# Changing a nanobody against an Alcaligenaceae recombinase

The target is a recombinase from Alcaligenaceae.

Target sequence: MKGRPVTVEQKRFHDQMASLGCIASWKDGFFDPMVSIHHIDGRTKPNAHWLVLPLSAGNHQHGTGAPGRIAVHPHKGQFEARYGKQMDLLRECIQMLLARGVDVPEAELEAAGMKKENPATAVTVLGAIQRYTEVY

Starting nanobody, numbered sequentially along the chain: QVQLQESGGGLVQPGGSLRLSCAASGLTSNNNVMSWYRQAPGKERELVATTYSPFGFIQYADSVKGRFTISRDNAKNTVSLQMNSLKPEDTAVYYCNLLLFRPGVIYEYWGQGTQVTVSS

This is the structural model for those sequences.
Amino acid sequence: MKGRPVTVEQKRFHDQMASLGCIASWKDGFFDPMVSIHHIDGRTKPNAHWLVLPLSAGNHQHGTGAPGRIAVHPHKGQFEARYGKQMDLLRECIQMLLARGVDVPEAELEAAGMKKENPATAVTVLGAIQRYTEVY
Amino acid sequence: QVQLQESGGGLVQPGGSLRLSCAASGLTSNNNVMSWYRQAPGKERELVATTYSPFGFIQYADSVKGRFTISRDNAKNTVSLQMNSLKPEDTAVYYCNLLLFRPGVIYEYWGQGTQVTVSS
């Protein structure tokens, strides 16, 4: 079954994610720039192309990279035990992009469960009961 | 209550130096981004330098690389910007920015800004 088409905005986001290098390698304490885009939950769901990770060959597919790397395919349980849940890794990647000053699309933030709060909302928390005014 | 307090702006001659400082009060987590932005008259606000503590990322705008140095003291929740070899085109209001990452939400805070003027 074919996956959903990738939009121009999603391709741009994938390029920015790839520029981070492998997120699993960062967790192992080193930078590996040779990555592919891994889809966390396949390619057919509405948000499929937003839910992605940059992974080295050895962290993406078993047997395709340096010996001793833990690959999400087929070793998802072992991968997540070592590196964390894939959705948490996605959020870490987004935090790294934001730290670079990259404009992360609102659709990506929504898909990852990250909502950017208004600075006025953050300030009103100082006034006490206006806490989470945009959420209440 | 998170607040950002900037200091260190002023008037300096071309080739001179200034050191900006930004203290974040009320901050309880190091999982955040502290940055310097600037805005010159008639221009959009632009990123100058940024640091992200968890992965040790430091990034500079191309126009300031080699002249500006960002540094961060996590114990004091303070970020500094050492600005050397200043040029007239560095004239702007400089803003401290904080992105605070919490589960499901990103809080953004801005300082009041501090004027840097590079003029003979």

All structures and binding effects here are computed, and only experiments could confirm them.

## 1. Mutant I106D

The first parent, the starting nanobody, has no reliable placement on the target, so its contacts are unknown. Could I106D, in the binder's CDR3 loop, give a tighter hold?

Prediction: No, a looser hold, and the parent stays. The mutant cannot be placed reliably either. Trading a branched hydrocarbon for a charged carboxylate may remove a useful hydrophobic surface.

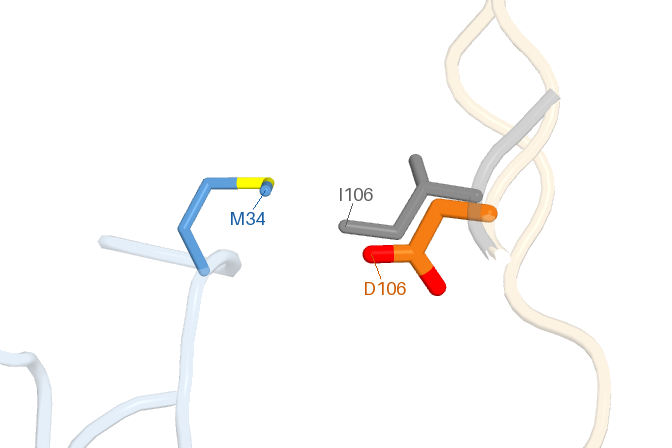
I106D near target Met34, parent overlaid on mutant, with the old side chain gray, the new one orange and the target blue. Each close-up shows one of several predicted models, with close polar atoms joined by dashes; a bond that most other predictions lack is treated as absent in the text.

## 2. Mutant E108V

Binder Glu108, also in CDR3, has no known partner. What is the call on E108V, which replaces an acid with a small hydrophobic group: keep, cut or indifferent?

Prediction: Indifferent; modelled binding is about flat, and the parent stays. The pose remains uncertain, and neither side chain shows an advantage in this background.

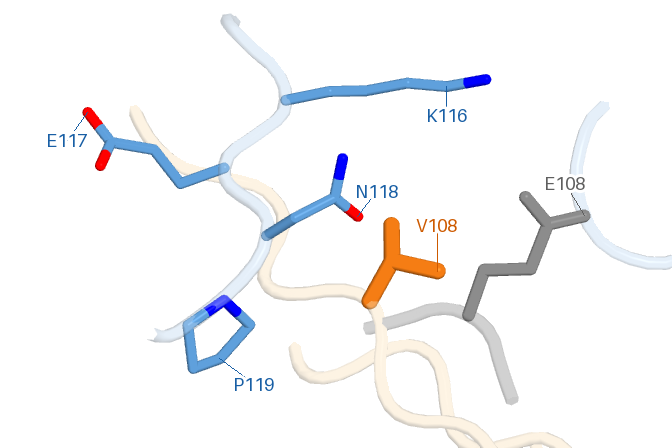
E108V with target Lys116, Glu117, Asn118 and Pro119.

## 3. Mutant F101H

Binder Phe101 is a CDR3 aromatic whose contacts are unresolved. What is the expected affinity change for F101H?

Prediction: A decrease, so phenylalanine stays. No dependable pose emerges. Histidine is smaller and more polar, which suggests that simply having a ring here is not enough.

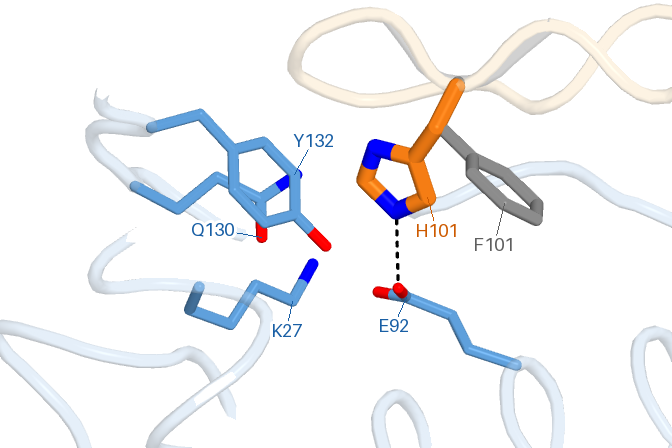
F101H, parent overlaid on mutant, with target Lys27, Glu92, Gln130 and Tyr132.

## 4. Mutant I106T

Threonine keeps the branching of binder Ile106, whose partners are unknown, but is shorter and carries a hydroxyl. Can I106T be regarded as beneficial for engaging the target?

Prediction: No, it is detrimental and is dropped. Placement is still unclear, but two polar replacements have now fared poorly, hinting that this position needs hydrophobic bulk.

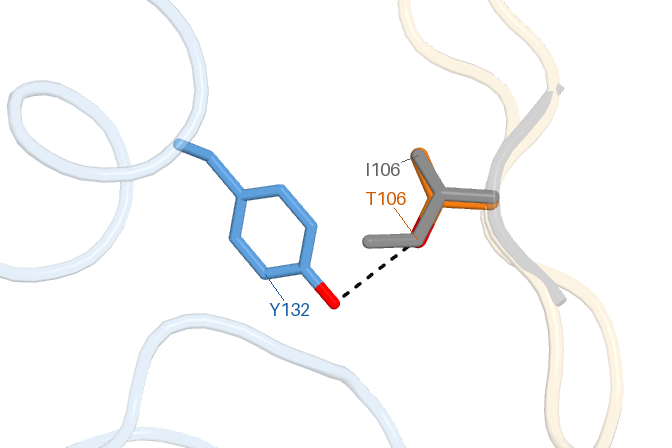
I106T, parent overlaid on mutant, with target Tyr132.

## 5. Mutant F101Y

Tyrosine adds a hydroxyl to the ring of binder Phe101, which has no assigned contacts. Could F101Y tighten the binder's hold?

Prediction: No, the hold loosens, and the parent stays. The hydroxyl may be awkward to fit or to bury, though there is no trustworthy pose to check this against.

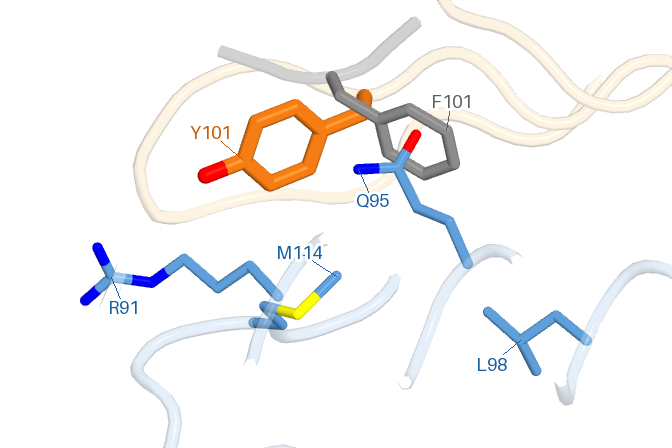
F101Y with target Arg91, Gln95, Leu98 and Met114.

## 6. Mutant F55K, Y107R, E108Y

Binder Phe55 lies in CDR2 and Tyr107 and Glu108 in CDR3, all without established partners. Together, F55K, Y107R and E108Y make the binder more positive: keep, cut or indifferent?

Prediction: Cut; computed binding worsens. The mutant has no settled pose, and the loss cannot be assigned to any one of the three changes.

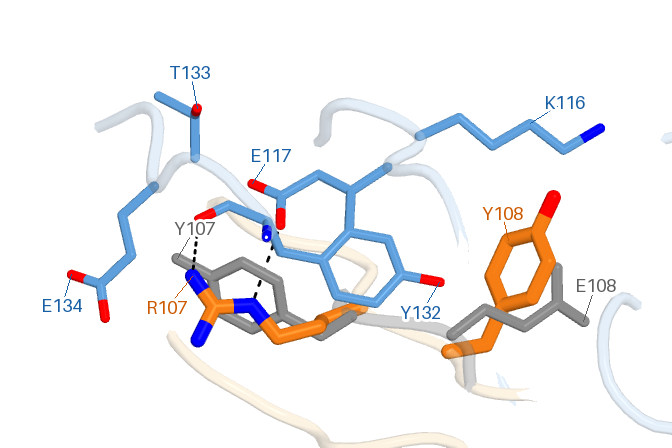
Y107R and E108Y, parent overlaid on mutant, with target Lys116, Glu117, Tyr132, Thr133 and Glu134.

## 7. Mutant Y107E

Binder Tyr107, its contacts undetermined, exchanges an aromatic ring for a flexible, negative side chain. How is affinity expected to move with Y107E?

Prediction: It decreases, and the change is dropped. Without a reliable pose, losing the ring and gaining the charge are both possible causes.

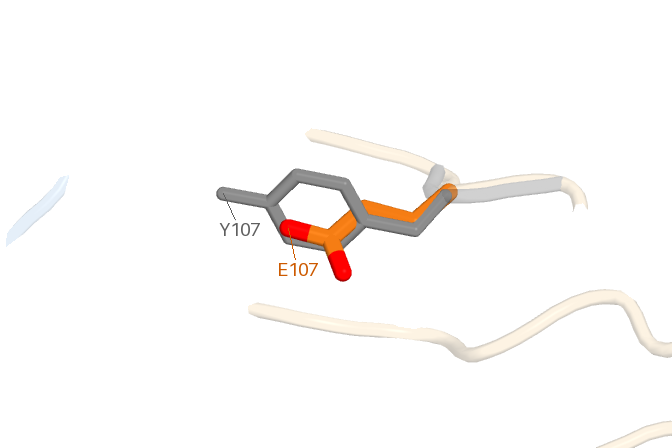
Y107E, parent overlaid on mutant, with no target residue near enough to draw.

## 8. Mutant F101M

Methionine is nonpolar like binder Phe101, whose partners remain unknown, but it is flexible and has no ring. Can F101M be counted as beneficial?

Prediction: No, it is detrimental, so phenylalanine stays. The complex remains ill defined, but hydrophobic character alone seems insufficient here.

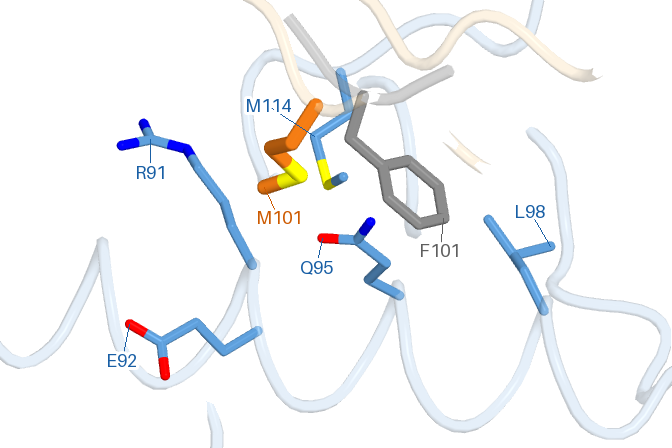
F101M with target Arg91, Glu92, Gln95, Leu98 and Met114.

## 9. Mutant N31F

Binder Asn31 is a small polar residue in CDR1 with no defined contacts. Could the large nonpolar ring of N31F give a tighter hold?

Prediction: No, a looser one, and the parent stays. The pose is again uncertain; the ring may be too bulky or too hydrophobic for this spot.

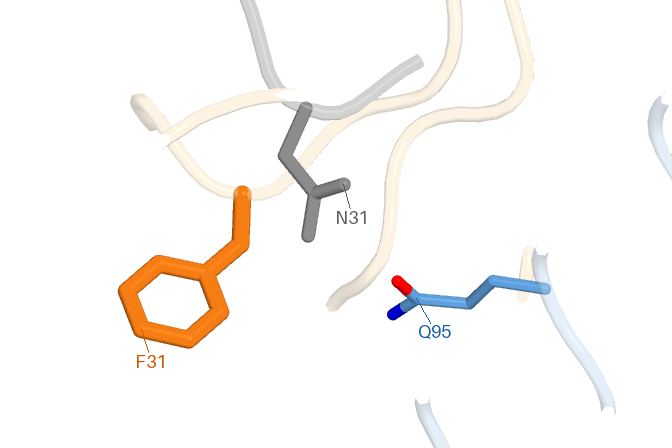
N31F with target Gln95.

## 10. Mutant F101L

Leucine puts a branched aliphatic group in place of the flat ring of binder Phe101, still without known contacts. What affinity change is expected for F101L?

Prediction: A decrease, so the parent stays. No firm pose is available. Histidine, tyrosine, methionine and leucine all fall short, suggesting a need for a side chain that is both aromatic and nonpolar.

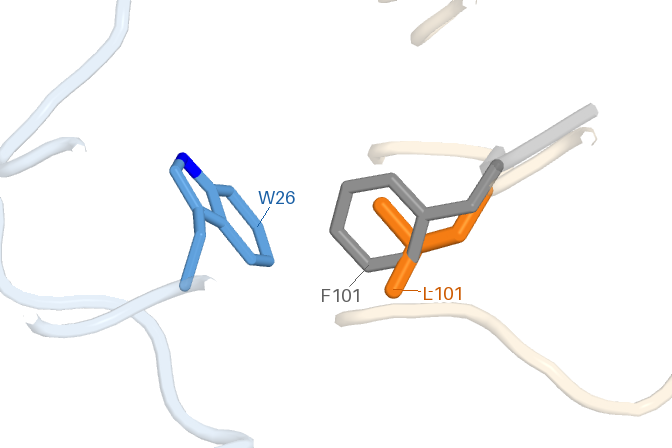
F101L, parent overlaid on mutant, with target Trp26.

## 11. Mutant N31T

Binder Asn31, with no established partner, exchanges its amide for a compact, branched side chain bearing a hydroxyl. Can N31T be regarded as beneficial for engaging the target?

Prediction: Yes, it is beneficial, and this mutant becomes the parent. The binder now takes a credible pose, in which Thr31 just grazes target Gln95. So light a contact hardly explains the gain. Threonine may instead shape CDR1 in a way that asparagine and phenylalanine do not.

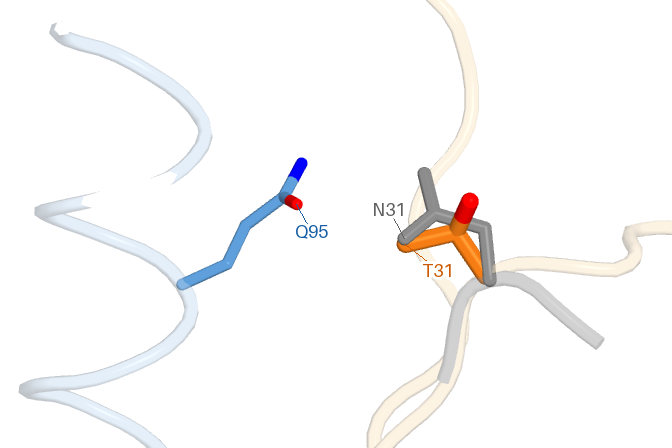
N31T, parent overlaid on mutant, with target Gln95.

## 12. Mutant Y107S

In the new parent, binder Tyr107 rests against target Pro119. What is the call on Y107S, which removes the ring but retains a hydroxyl: keep, cut or indifferent?

Prediction: Keep; modelled binding improves greatly, making this the parent. Ser107 forms a hydrogen bond with target Glu117, and binder Arg102 gains a salt bridge to the same residue. Meanwhile, binder Glu108 loses its salt bridge to target Lys116, and binder Tyr109 comes away from target Pro119.

A small, neutral hydrogen-bond donor probably lets CDR3 settle around target Glu117, outweighing those losses. That would also fit Y107E, tried on the starting design, since a glutamate here could repel the target's acid.

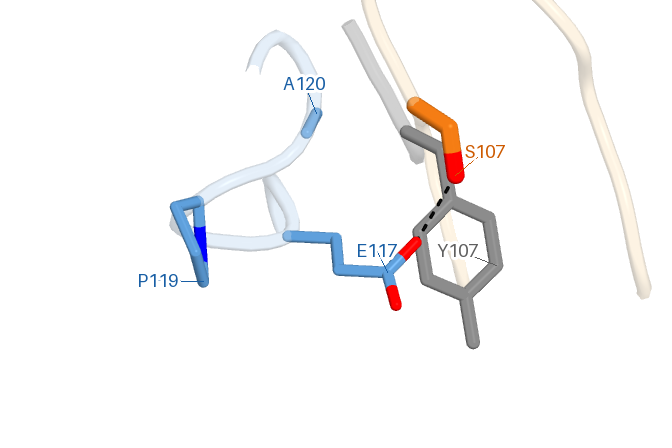
Y107S with target Glu117, Pro119 and Ala120.

## 13. Mutant F57P

Binder Phe57, in CDR2, lies against Trp26, Met96, Ala99 and Arg100 on the target's helices. What is the expected affinity change for F57P?

Prediction: A large decrease, and the parent stays. The binder can no longer be placed with confidence. Proline probably cannot cover the largely hydrophobic patch that phenylalanine spans, and its constrained backbone may also distort the loop.

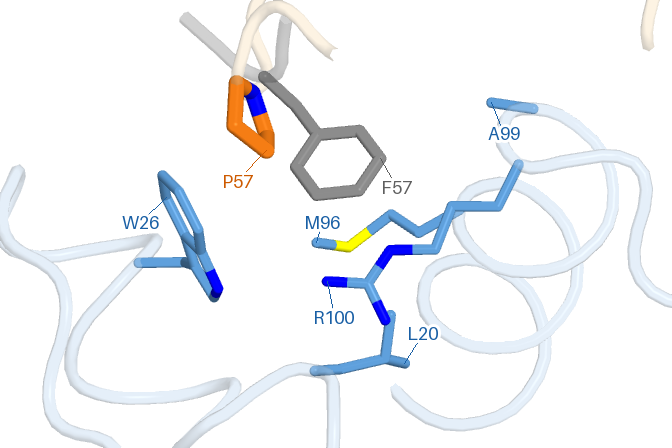
F57P, mutant overlaid on parent, with target Leu20, Trp26, Met96, Ala99 and Arg100.

## 14. Mutant E108K

Binder Glu108 only brushes target Ala120 in the parent. Can the charge reversal E108K be considered beneficial?

Prediction: Yes, it is beneficial and is carried forward. Lys108 makes no lasting contact with the target, and the pose shifts, so direct contacts do not explain the gain. A longer-range electrostatic effect is possible. Merely removing the charge with E108V made little difference, although that was in a different parent.

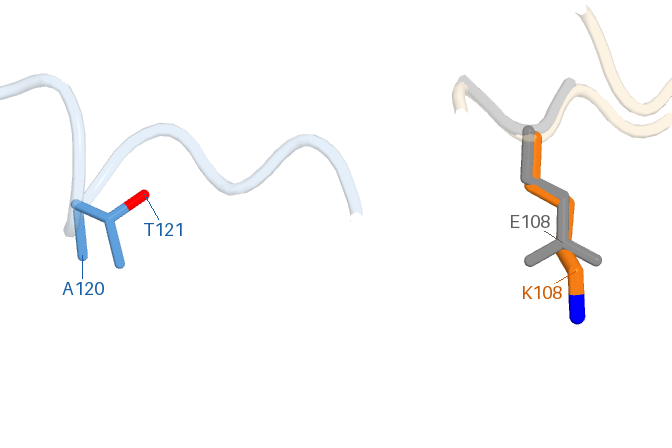
E108K with target Ala120 and Thr121.

## 15. Mutant N30S, V33A, S53G

Binder Val33, in CDR1, sits against target Ala99, while binder Asn30 in CDR1 and Ser53 in CDR2 have no persistent target contacts. Could shrinking all three, through N30S, V33A and S53G, give a tighter hold?

Prediction: Yes, a tighter hold, and all three are kept. Ala33 still meets target Ala99, and Ser30 and Gly53 find no steady partner. Elsewhere, binder Tyr109 gains packing against target Ala120, while binder Phe57 loses touch with target Ala99. Smaller side chains may let the loops seat more comfortably, but no single change can take the credit.

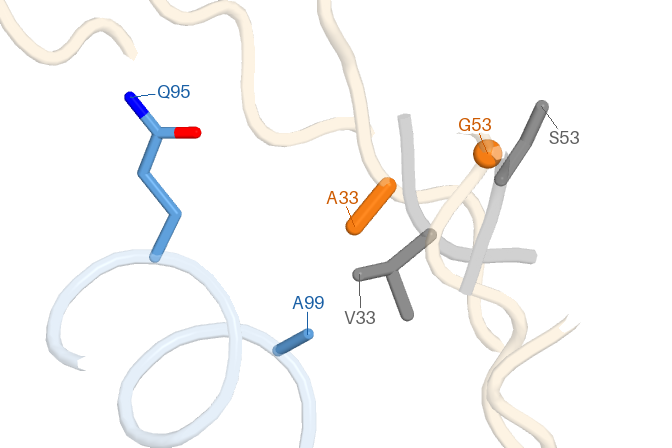
V33A and S53G with target Gln95 and Ala99.

## 16. Mutant Y52S

Binder Tyr52, in CDR2, hydrogen-bonds to target Gln95 and presses against both that residue and target Met96. What is the call on Y52S: keep, cut or indifferent?

Prediction: Cut; computed binding worsens sharply. Ser52 loses these interactions and makes only glancing contact with target Ala99. Serine retains a hydroxyl, but the ring apparently supplies both the packing surface and the reach needed for the hydrogen bond.

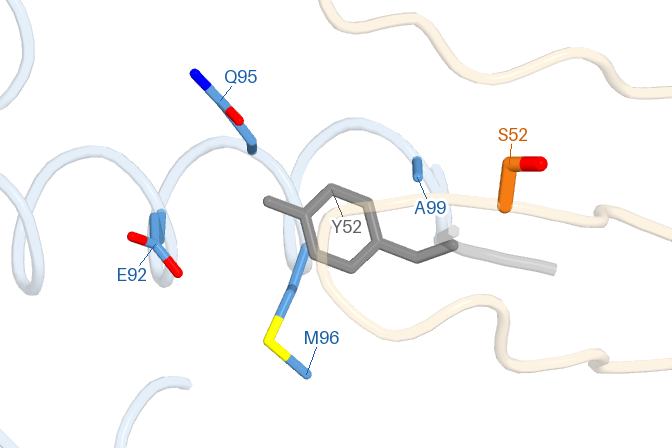
Y52S with target Glu92, Gln95, Met96 and Ala99.

## What the predictions favor

The best design is mutant 15, which carries N30S, N31T, V33A, S53G, Y107S and E108K. It has a confidently modelled interface and is predicted to bind far better than the starting nanobody.

Final sequence: QVQLQESGGGLVQPGGSLRLSCAASGLTSSTNAMSWYRQAPGKERELVATTYGPFGFIQYADSVKGRFTISRDNAKNTVSLQMNSLKPEDTAVYYCNLLLFRPGVISKYWGQGTQVTVSS

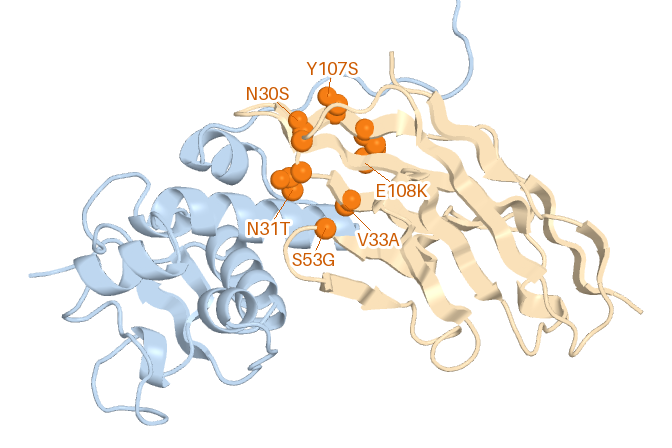
The whole final complex, with the target pale blue, the binder pale orange and the side chains that differ from the start as orange spheres.

Against the target's helices, the predictions favor aromatic side chains in CDR2. Binder Tyr52 engages target Gln95 and Met96, and binder Phe57 covers target Trp26, Met96 and Arg100. Binder Phe55, never changed alone, lies against target Ile23, Trp26, Lys27, Glu92 and Met96. Binder Thr50 and Gln59, both untested, add hydrogen bonds to the target's Ala99 backbone and Arg100, respectively.

In CDR3, they favor a nonpolar ring at position 101, against target Gln95 and Leu98, and a hydrophobic residue at 106, against target Leu98 and Met114. The backbones of binder Gly104 and Ile106 pair with the target loop containing Lys115 and Glu117. A small, neutral hydroxyl at 107 joins binder Arg102 in holding target Glu117.

Around this core, the predictions favor binder Thr31, Lys108 and, as a group, small residues at 30, 33 and 53. They argue against serine at 52, proline at 57, phenylalanine at 31, polar residues at 106, an acid at 107 and even conservative replacements of binder Phe101.